Biochemist: The target is a thioesterase from Alicyclobacillus, possibly just one domain of it. Its sequence is MTTKTQIEILVRSTEIDVNGHVNNAKYLEYLEWGREDWYEQLGLDYQTLKDMDIVTVVAHISADYKAEAIQNDRLRIITWLDSVRNTSMTMKQTINNQHDVVVLEATVVIVTVSASSHEKIRVPDQIRSLV

Our starting minibinder, 75 residues long, is SELEEILEMLEEALFRVMPAYLAAKRELREAGASEEERSAVRKAYAKIMRALMKMMEIVRELIEEEESRRGGHHR

In silico complex, binder last:
Amino acid sequence: MTTKTQIEILVRSTEIDVNGHVNNAKYLEYLEWGREDWYEQLGLDYQTLKDMDIVTVVAHISADYKAEAIQNDRLRIITWLDSVRNTSMTMKQTINNQHDVVVLEATVVIVTVSASSHEKIRVPDQIRSLV
Amino acid sequence: SELEEILEMLEEALFRVMPAYLAAKRELREAGASEEERSAVRKAYAKIMRALMKMMEIVRELIEEEESRRGGHHR
């Protein structure tokens, strides 16, 4: 099973700021969709994790904006697990346009928490085993 | 040790159940299964995984306790 997943998004007019480029906040939403797809492909979507008494919380996002995106660009959001610590994990994501130009690189730190107790828990072995 | 072997068996079980669930989930979606049917399978999967994770947690604790007793004699 590959640890990298990919989704493609067509940039629409509603995602463009006054300068004709994708709004920075919108990129965070694209990144979130990429992570949701990553979880889904592993059978670990939100509801499944919650039924296992697990919730993931984004503790940190850093993003380097390398190039701008405009309406009708096709963006590929690529997501993979970079490393796992005891109760946290680090995911890496890139957004590339249709010309393979890197638009954005991101590092996301995610903490695993018990849904019932709200305490940090060991990253589940289903995820830990991927690295 | 026997505990480490048991932990490995539990990890193997976890690895087998996960892809089986993914396959089942895909088949149910393609067959147009109801929300009730999909939810029942998801909940069963989650229950199995919670049990495996709990057993692994207990076995890890036992391994740590055993290592502490042995490590307490290595000075």

Where does it sit?

Structural biologist: Two of its helices lie against a site formed mainly by target residues 40 to 54 and 122 to 126. That surface is mostly helix and loop, with acidic and polar groups around hydrophobic side chains such as L42 and M52. The structures and effects we discuss all come from a model, so they are plausible predictions that no measurement has verified.

Biochemist: Take the starting design as the baseline. What does M18Q do in the binder's first helix?

Structural biologist: Predicted affinity falls sharply. M18 rests against the target's Q126, whereas the glutamine candidate cannot be placed reliably on the target, so there are no new contacts to read. Glutamine is similar in size but ends in a polar amide, which suggests this spot needs a hydrophobic side chain. We keep methionine.

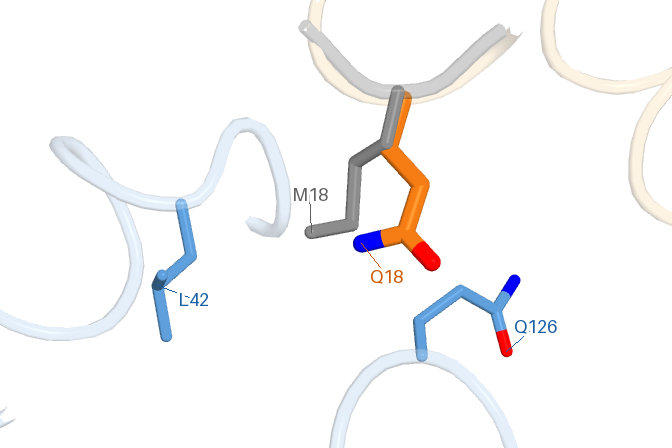
M18Q laid onto the earlier design's pose near target L42 and Q126, with the old side chain gray, the new one orange and target residues blue. The close-ups each come from a single predicted structure, whose polar contacts are dashed; the text follows the consensus of the predictions, so the two can differ.

Biochemist: And Y45M, in the second helix?

Structural biologist: Predicted affinity rises. Y45 lies against the target's T48, while M45 makes no consistent contact with the target. Instead, the binder's Y21 now leans on T48 and hydrogen-bonds to it. Binder R50 also reaches target D53, though binder M49 loses touch with target Q126. My inference is that removing one bulky ring lets another take a more useful position beside T48. This candidate becomes the baseline.

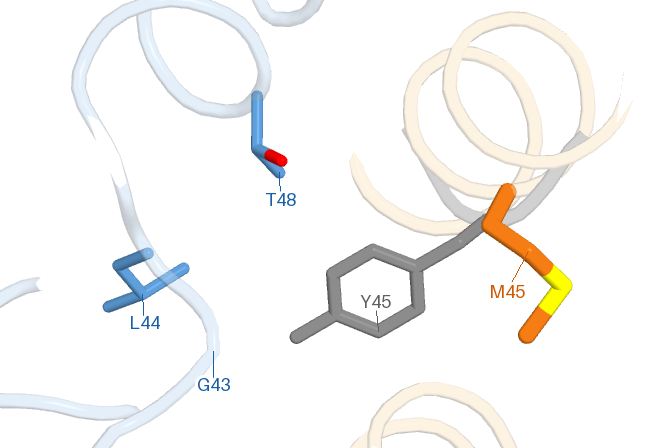
The Y45M swap, with target G43, L44 and T48.

Biochemist: What happens with K25Y in the first helix?

Structural biologist: That swap is predicted to weaken binding greatly. In the baseline, K25 forms a salt bridge with the target's D45, and with tyrosine the model finds no dependable binding arrangement. A neutral ring cannot replace lysine's positive charge beside a carboxylate, which is the likely problem. Lysine stays.

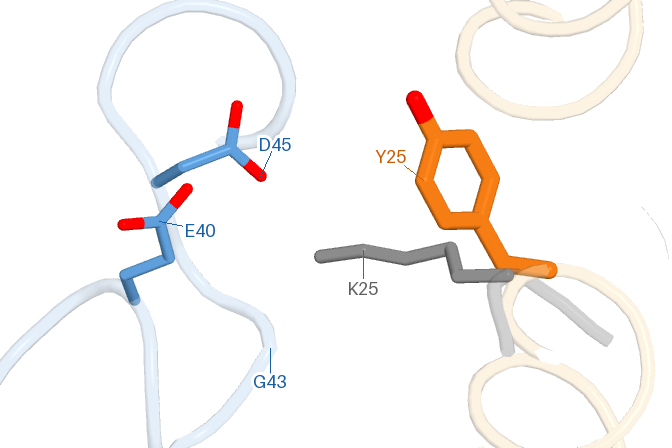
K25Y laid onto the earlier design's pose, with target E40, G43 and D45.

Biochemist: How about L22V, on the same helix?

Structural biologist: Predicted affinity is higher. L22 only grazes target E40, Q41, L42 and G43, and valine still brushes those from Q41 to G43. Meanwhile, the binder's Y21 gains contact with target G43. Glycine has no side chain, so a partner can approach its backbone closely, and the shorter valine may give Y21 room to do so. V22 joins M45 in the baseline.

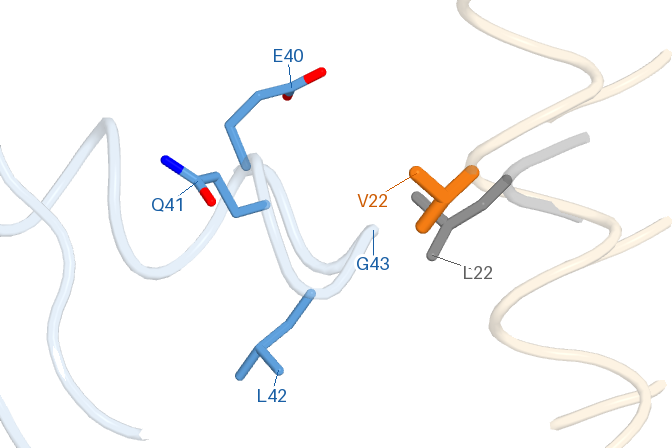
The L22V swap beside target E40, Q41, L42 and G43.

Biochemist: What does the model make of M18G?

Structural biologist: It gives a far lower predicted affinity. The methionine that meets target Q126 is gone, and the candidate has no trustworthy placement. Glycine offers no side chain to bury and tends to destabilize helices. Together with the glutamine result, this suggests position 18 needs both bulk and hydrophobic character, so M18 remains.

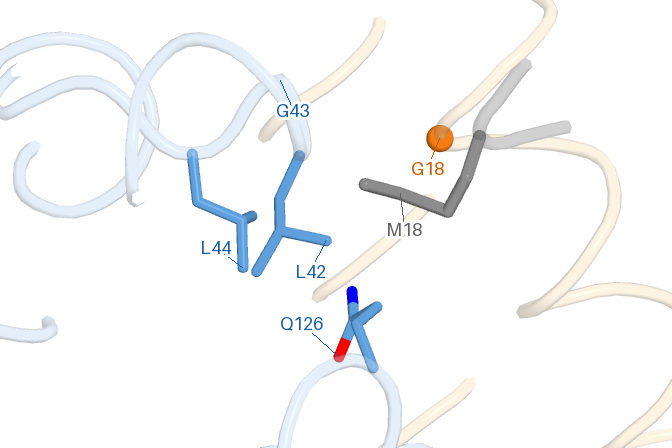
M18G laid onto the earlier design's pose, with target L42, G43, L44 and Q126.

Biochemist: And E35Q, in the binder's second helix?

Structural biologist: Predicted affinity is essentially unchanged. Neither glutamate nor glutamine holds a contact with the target here. Removing a charge away from the interface apparently matters little, and the baseline keeps E35.

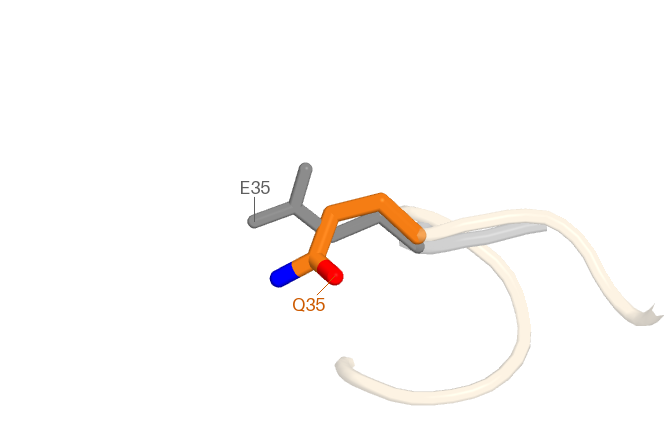
The E35Q swap, with no target residue close enough to be drawn.

Biochemist: What about Y21N in the first helix?

Structural biologist: Predicted affinity falls steeply. Y21 lies against target G43 and T48 and hydrogen-bonds to T48. Asparagine keeps a hydrogen bond to T48 and adds one to the backbone of G43, but it loses the packing against both. The ring's broad surface therefore seems to be what counts. Hydrogen bonds often bring little net gain, because the groups involved must first give up their bonds to water. We stay with tyrosine.

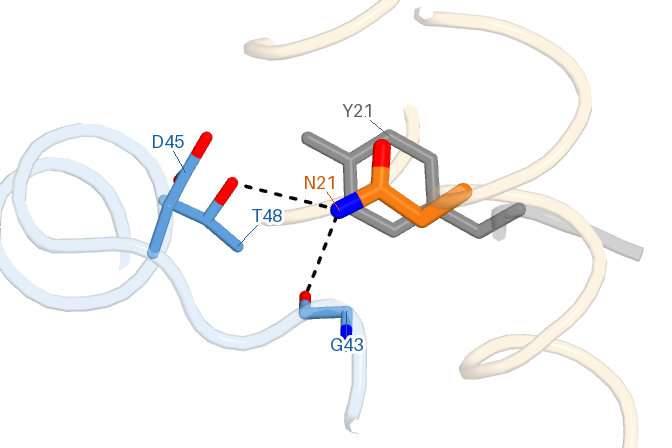
The Y21N swap, with target G43, D45 and T48.

Biochemist: How does R50T fare in the second helix?

Structural biologist: It is predicted to strengthen binding. R50 rests on the target's M52 and forms a salt bridge with its D53, while threonine makes only glancing contact with M52. Elsewhere, binder L14 gains contact with target D125. The local contacts do not explain the improvement, though dropping a long, flexible side chain might let the helices settle differently. T50 is carried forward with M45 and V22.

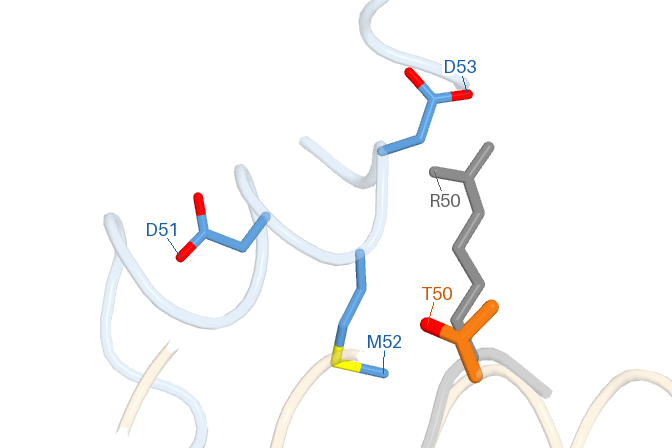
The R50T swap near target D51, M52 and D53.

Biochemist: With T50 in the baseline, what does Y21N do?

Structural biologist: Predicted affinity is again much lower. As before, asparagine hydrogen-bonds to target T48 and the G43 backbone but gives up the ring's close fit against them. The preference for tyrosine holds with either residue at binder position 50, and Y21 is retained.

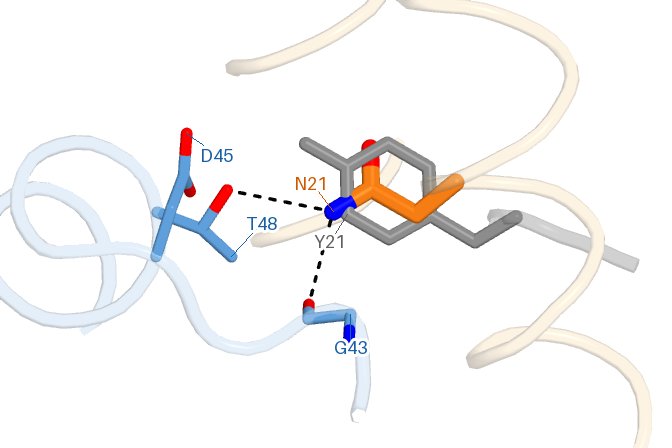
Y21N shown with target G43, D45 and T48.

Biochemist: And M49Q, in the second helix?

Structural biologist: That candidate is predicted to weaken binding substantially. M49 sits against the target's M52. Glutamine keeps that contact and adds a hydrogen bond to target Q126, but the binder's M53 loses its own contact with M52. I infer that a polar amide disturbs this cluster of methionines, at a cost the hydrogen bond cannot repay. The baseline keeps M49.

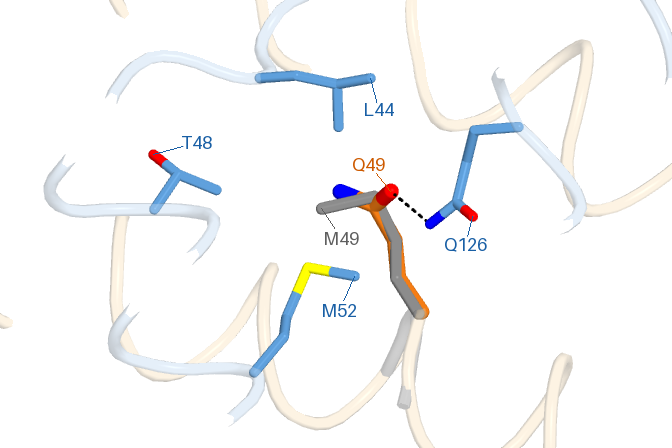
The M49Q swap among target L44, T48, M52 and Q126.

Biochemist: Further along that helix, what comes of M56K?

Structural biologist: Predicted affinity falls. M56 lies against the target's D125. Lysine does too, and forms a salt bridge with it, but binder L14 loses contact with that aspartate. The binder's R60 already pairs with D125, so another positive charge may add little while unsettling the nearby packing. We keep M56.

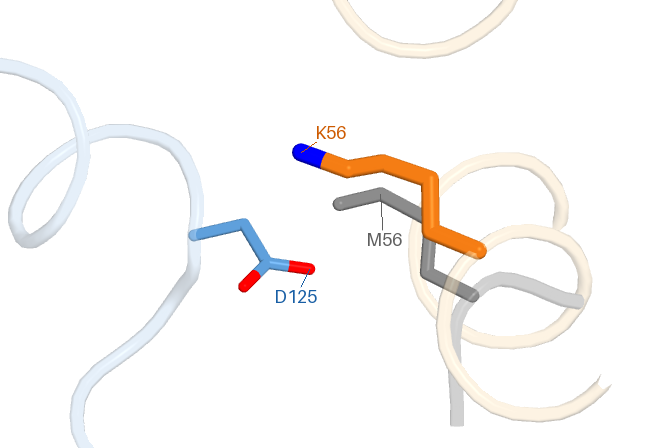
The M56K swap beside target D125.

Biochemist: What about R60Y, also in the second helix?

Structural biologist: Predicted affinity is lower with tyrosine. R60 forms a salt bridge with target D125, although it also sits near the positive charge of target R122. Tyrosine removes that like-charge pairing and rests against R122, but the salt bridge goes, as does the contact between binder M53 and target M52. The arginine's attraction to D125 seems to outweigh any repulsion, so it stays.

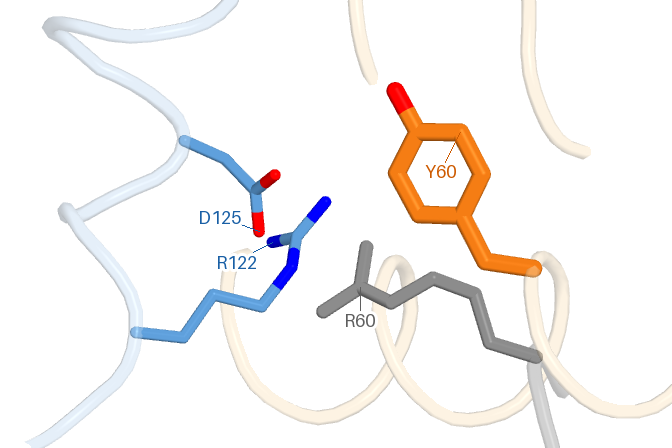
The R60Y swap, with target R122 and D125.

Biochemist: And R42I, earlier in that helix?

Structural biologist: Predicted affinity falls a long way. R42 runs along target Q47 and T48 and makes a salt bridge with target D51. With isoleucine, the model cannot settle on how the binder docks. Arginine supplies a long stem for packing and a charged tip, and a short, branched hydrocarbon probably cannot do both jobs on this polar surface. R42 remains.

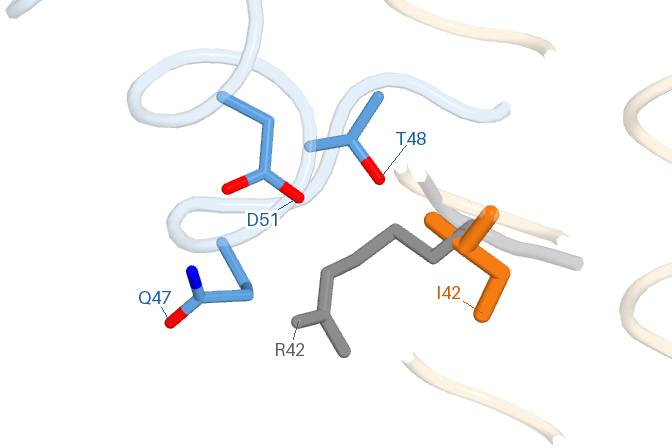
The R42I swap, with target Q47, T48 and D51.

Biochemist: What is the effect of M56S?

Structural biologist: It is predicted to weaken binding. Where methionine lies against target D125, the small serine hardly reaches it, and binder M53 loses contact with target M52. Since lysine also does worse here, the position seems to favor a long, nonpolar side chain, even next to an aspartate. The baseline is unchanged.

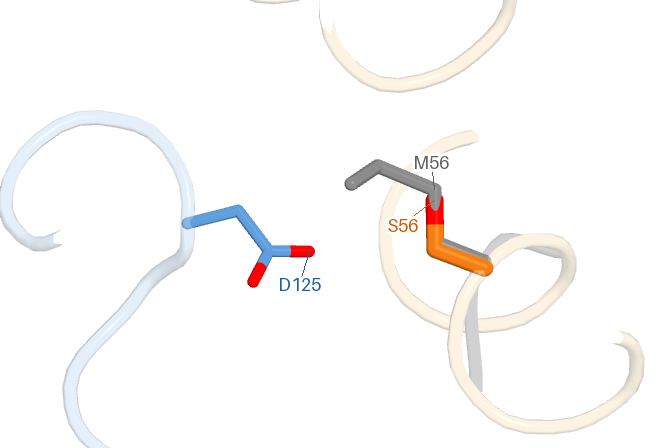
The M56S swap near target D125.

Biochemist: How does K25L turn out, back in the first helix?

Structural biologist: Predicted affinity is far lower. In the current baseline, K25 forms salt bridges with target E40 and D45, while leucine has no lasting contact with the target. Tyrosine and leucine differ in shape but both lack the positive charge, which points to charge as the need here. We keep K25.

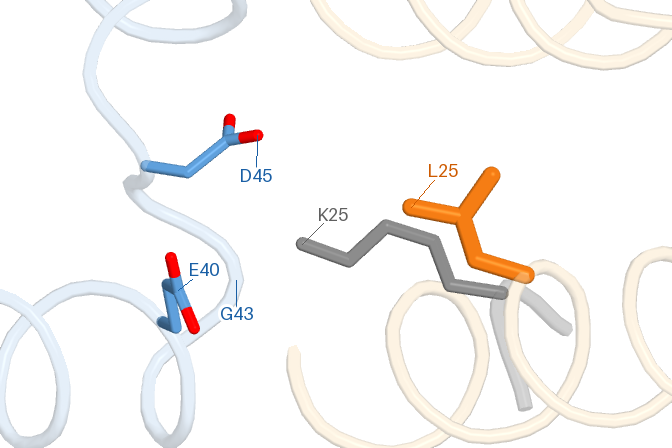
The K25L swap, with target E40, G43 and D45.

Biochemist: And L14R, on that same helix?

Structural biologist: The swap is predicted to weaken binding severely. L14 nestles against target D125 and Q126, and the arginine candidate yields no reliable complex. An acidic neighbor might seem to invite arginine, but the position probably needs compact hydrophobic packing instead. Leucine stays.

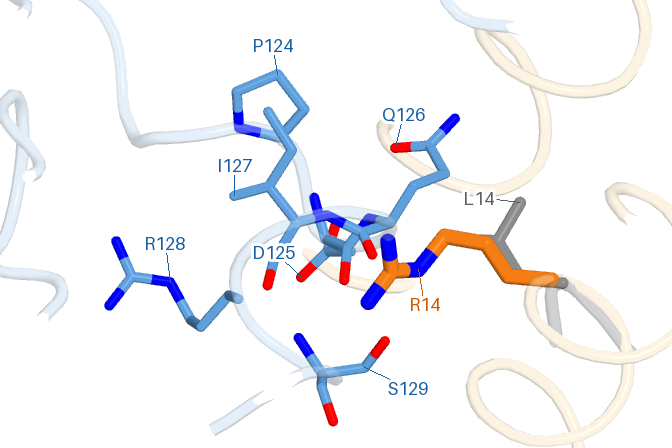
L14R laid onto the earlier design's pose, with target P124, D125, Q126, I127, R128 and S129.

Biochemist: So which design is best overall?

Structural biologist: The one carrying L22V, Y45M and R50T. Its predicted affinity is much higher than that of the starting design, and its interface is modelled with confidence. Its sequence is SELEEILEMLEEALFRVMPAYVAAKRELREAGASEEERSAVRKAMAKIMTALMKMMEIVRELIEEEESRRGGHHR

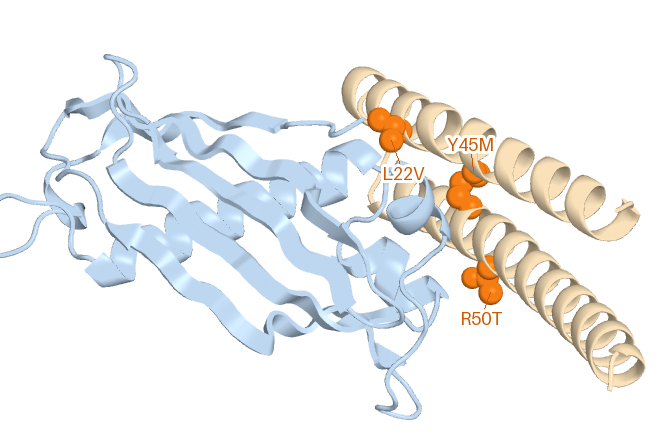
The final complex, with the target pale blue, the binder pale orange and side chains that differ from the start shown as orange spheres.

Biochemist: What does this target want from a binder?

Structural biologist: The predictions favor hydrophobic packing supported by specific positive charges. In the binder's first helix, that means L14 against target D125 and Q126, M18 against target L42, L44 and Q126, and the Y21 ring over target G43 and T48. In the second helix, M49 and M53 meet target M52, and M56 covers target D125, although M53 is untested by any swap. For charge, they favor binder K25 with target E40 and D45, binder R42 with target D51, and binder R60 with target D125.

At binder positions 22, 45 and 50, they favor the smaller valine, methionine and threonine, perhaps because these let other residues fit more closely. They argue against removing the charges at 25, 42 and 60, and against trading the packing side chains at 14, 18, 21, 49 and 56 for polar or very small ones, even when the trade brings a new hydrogen bond or salt bridge.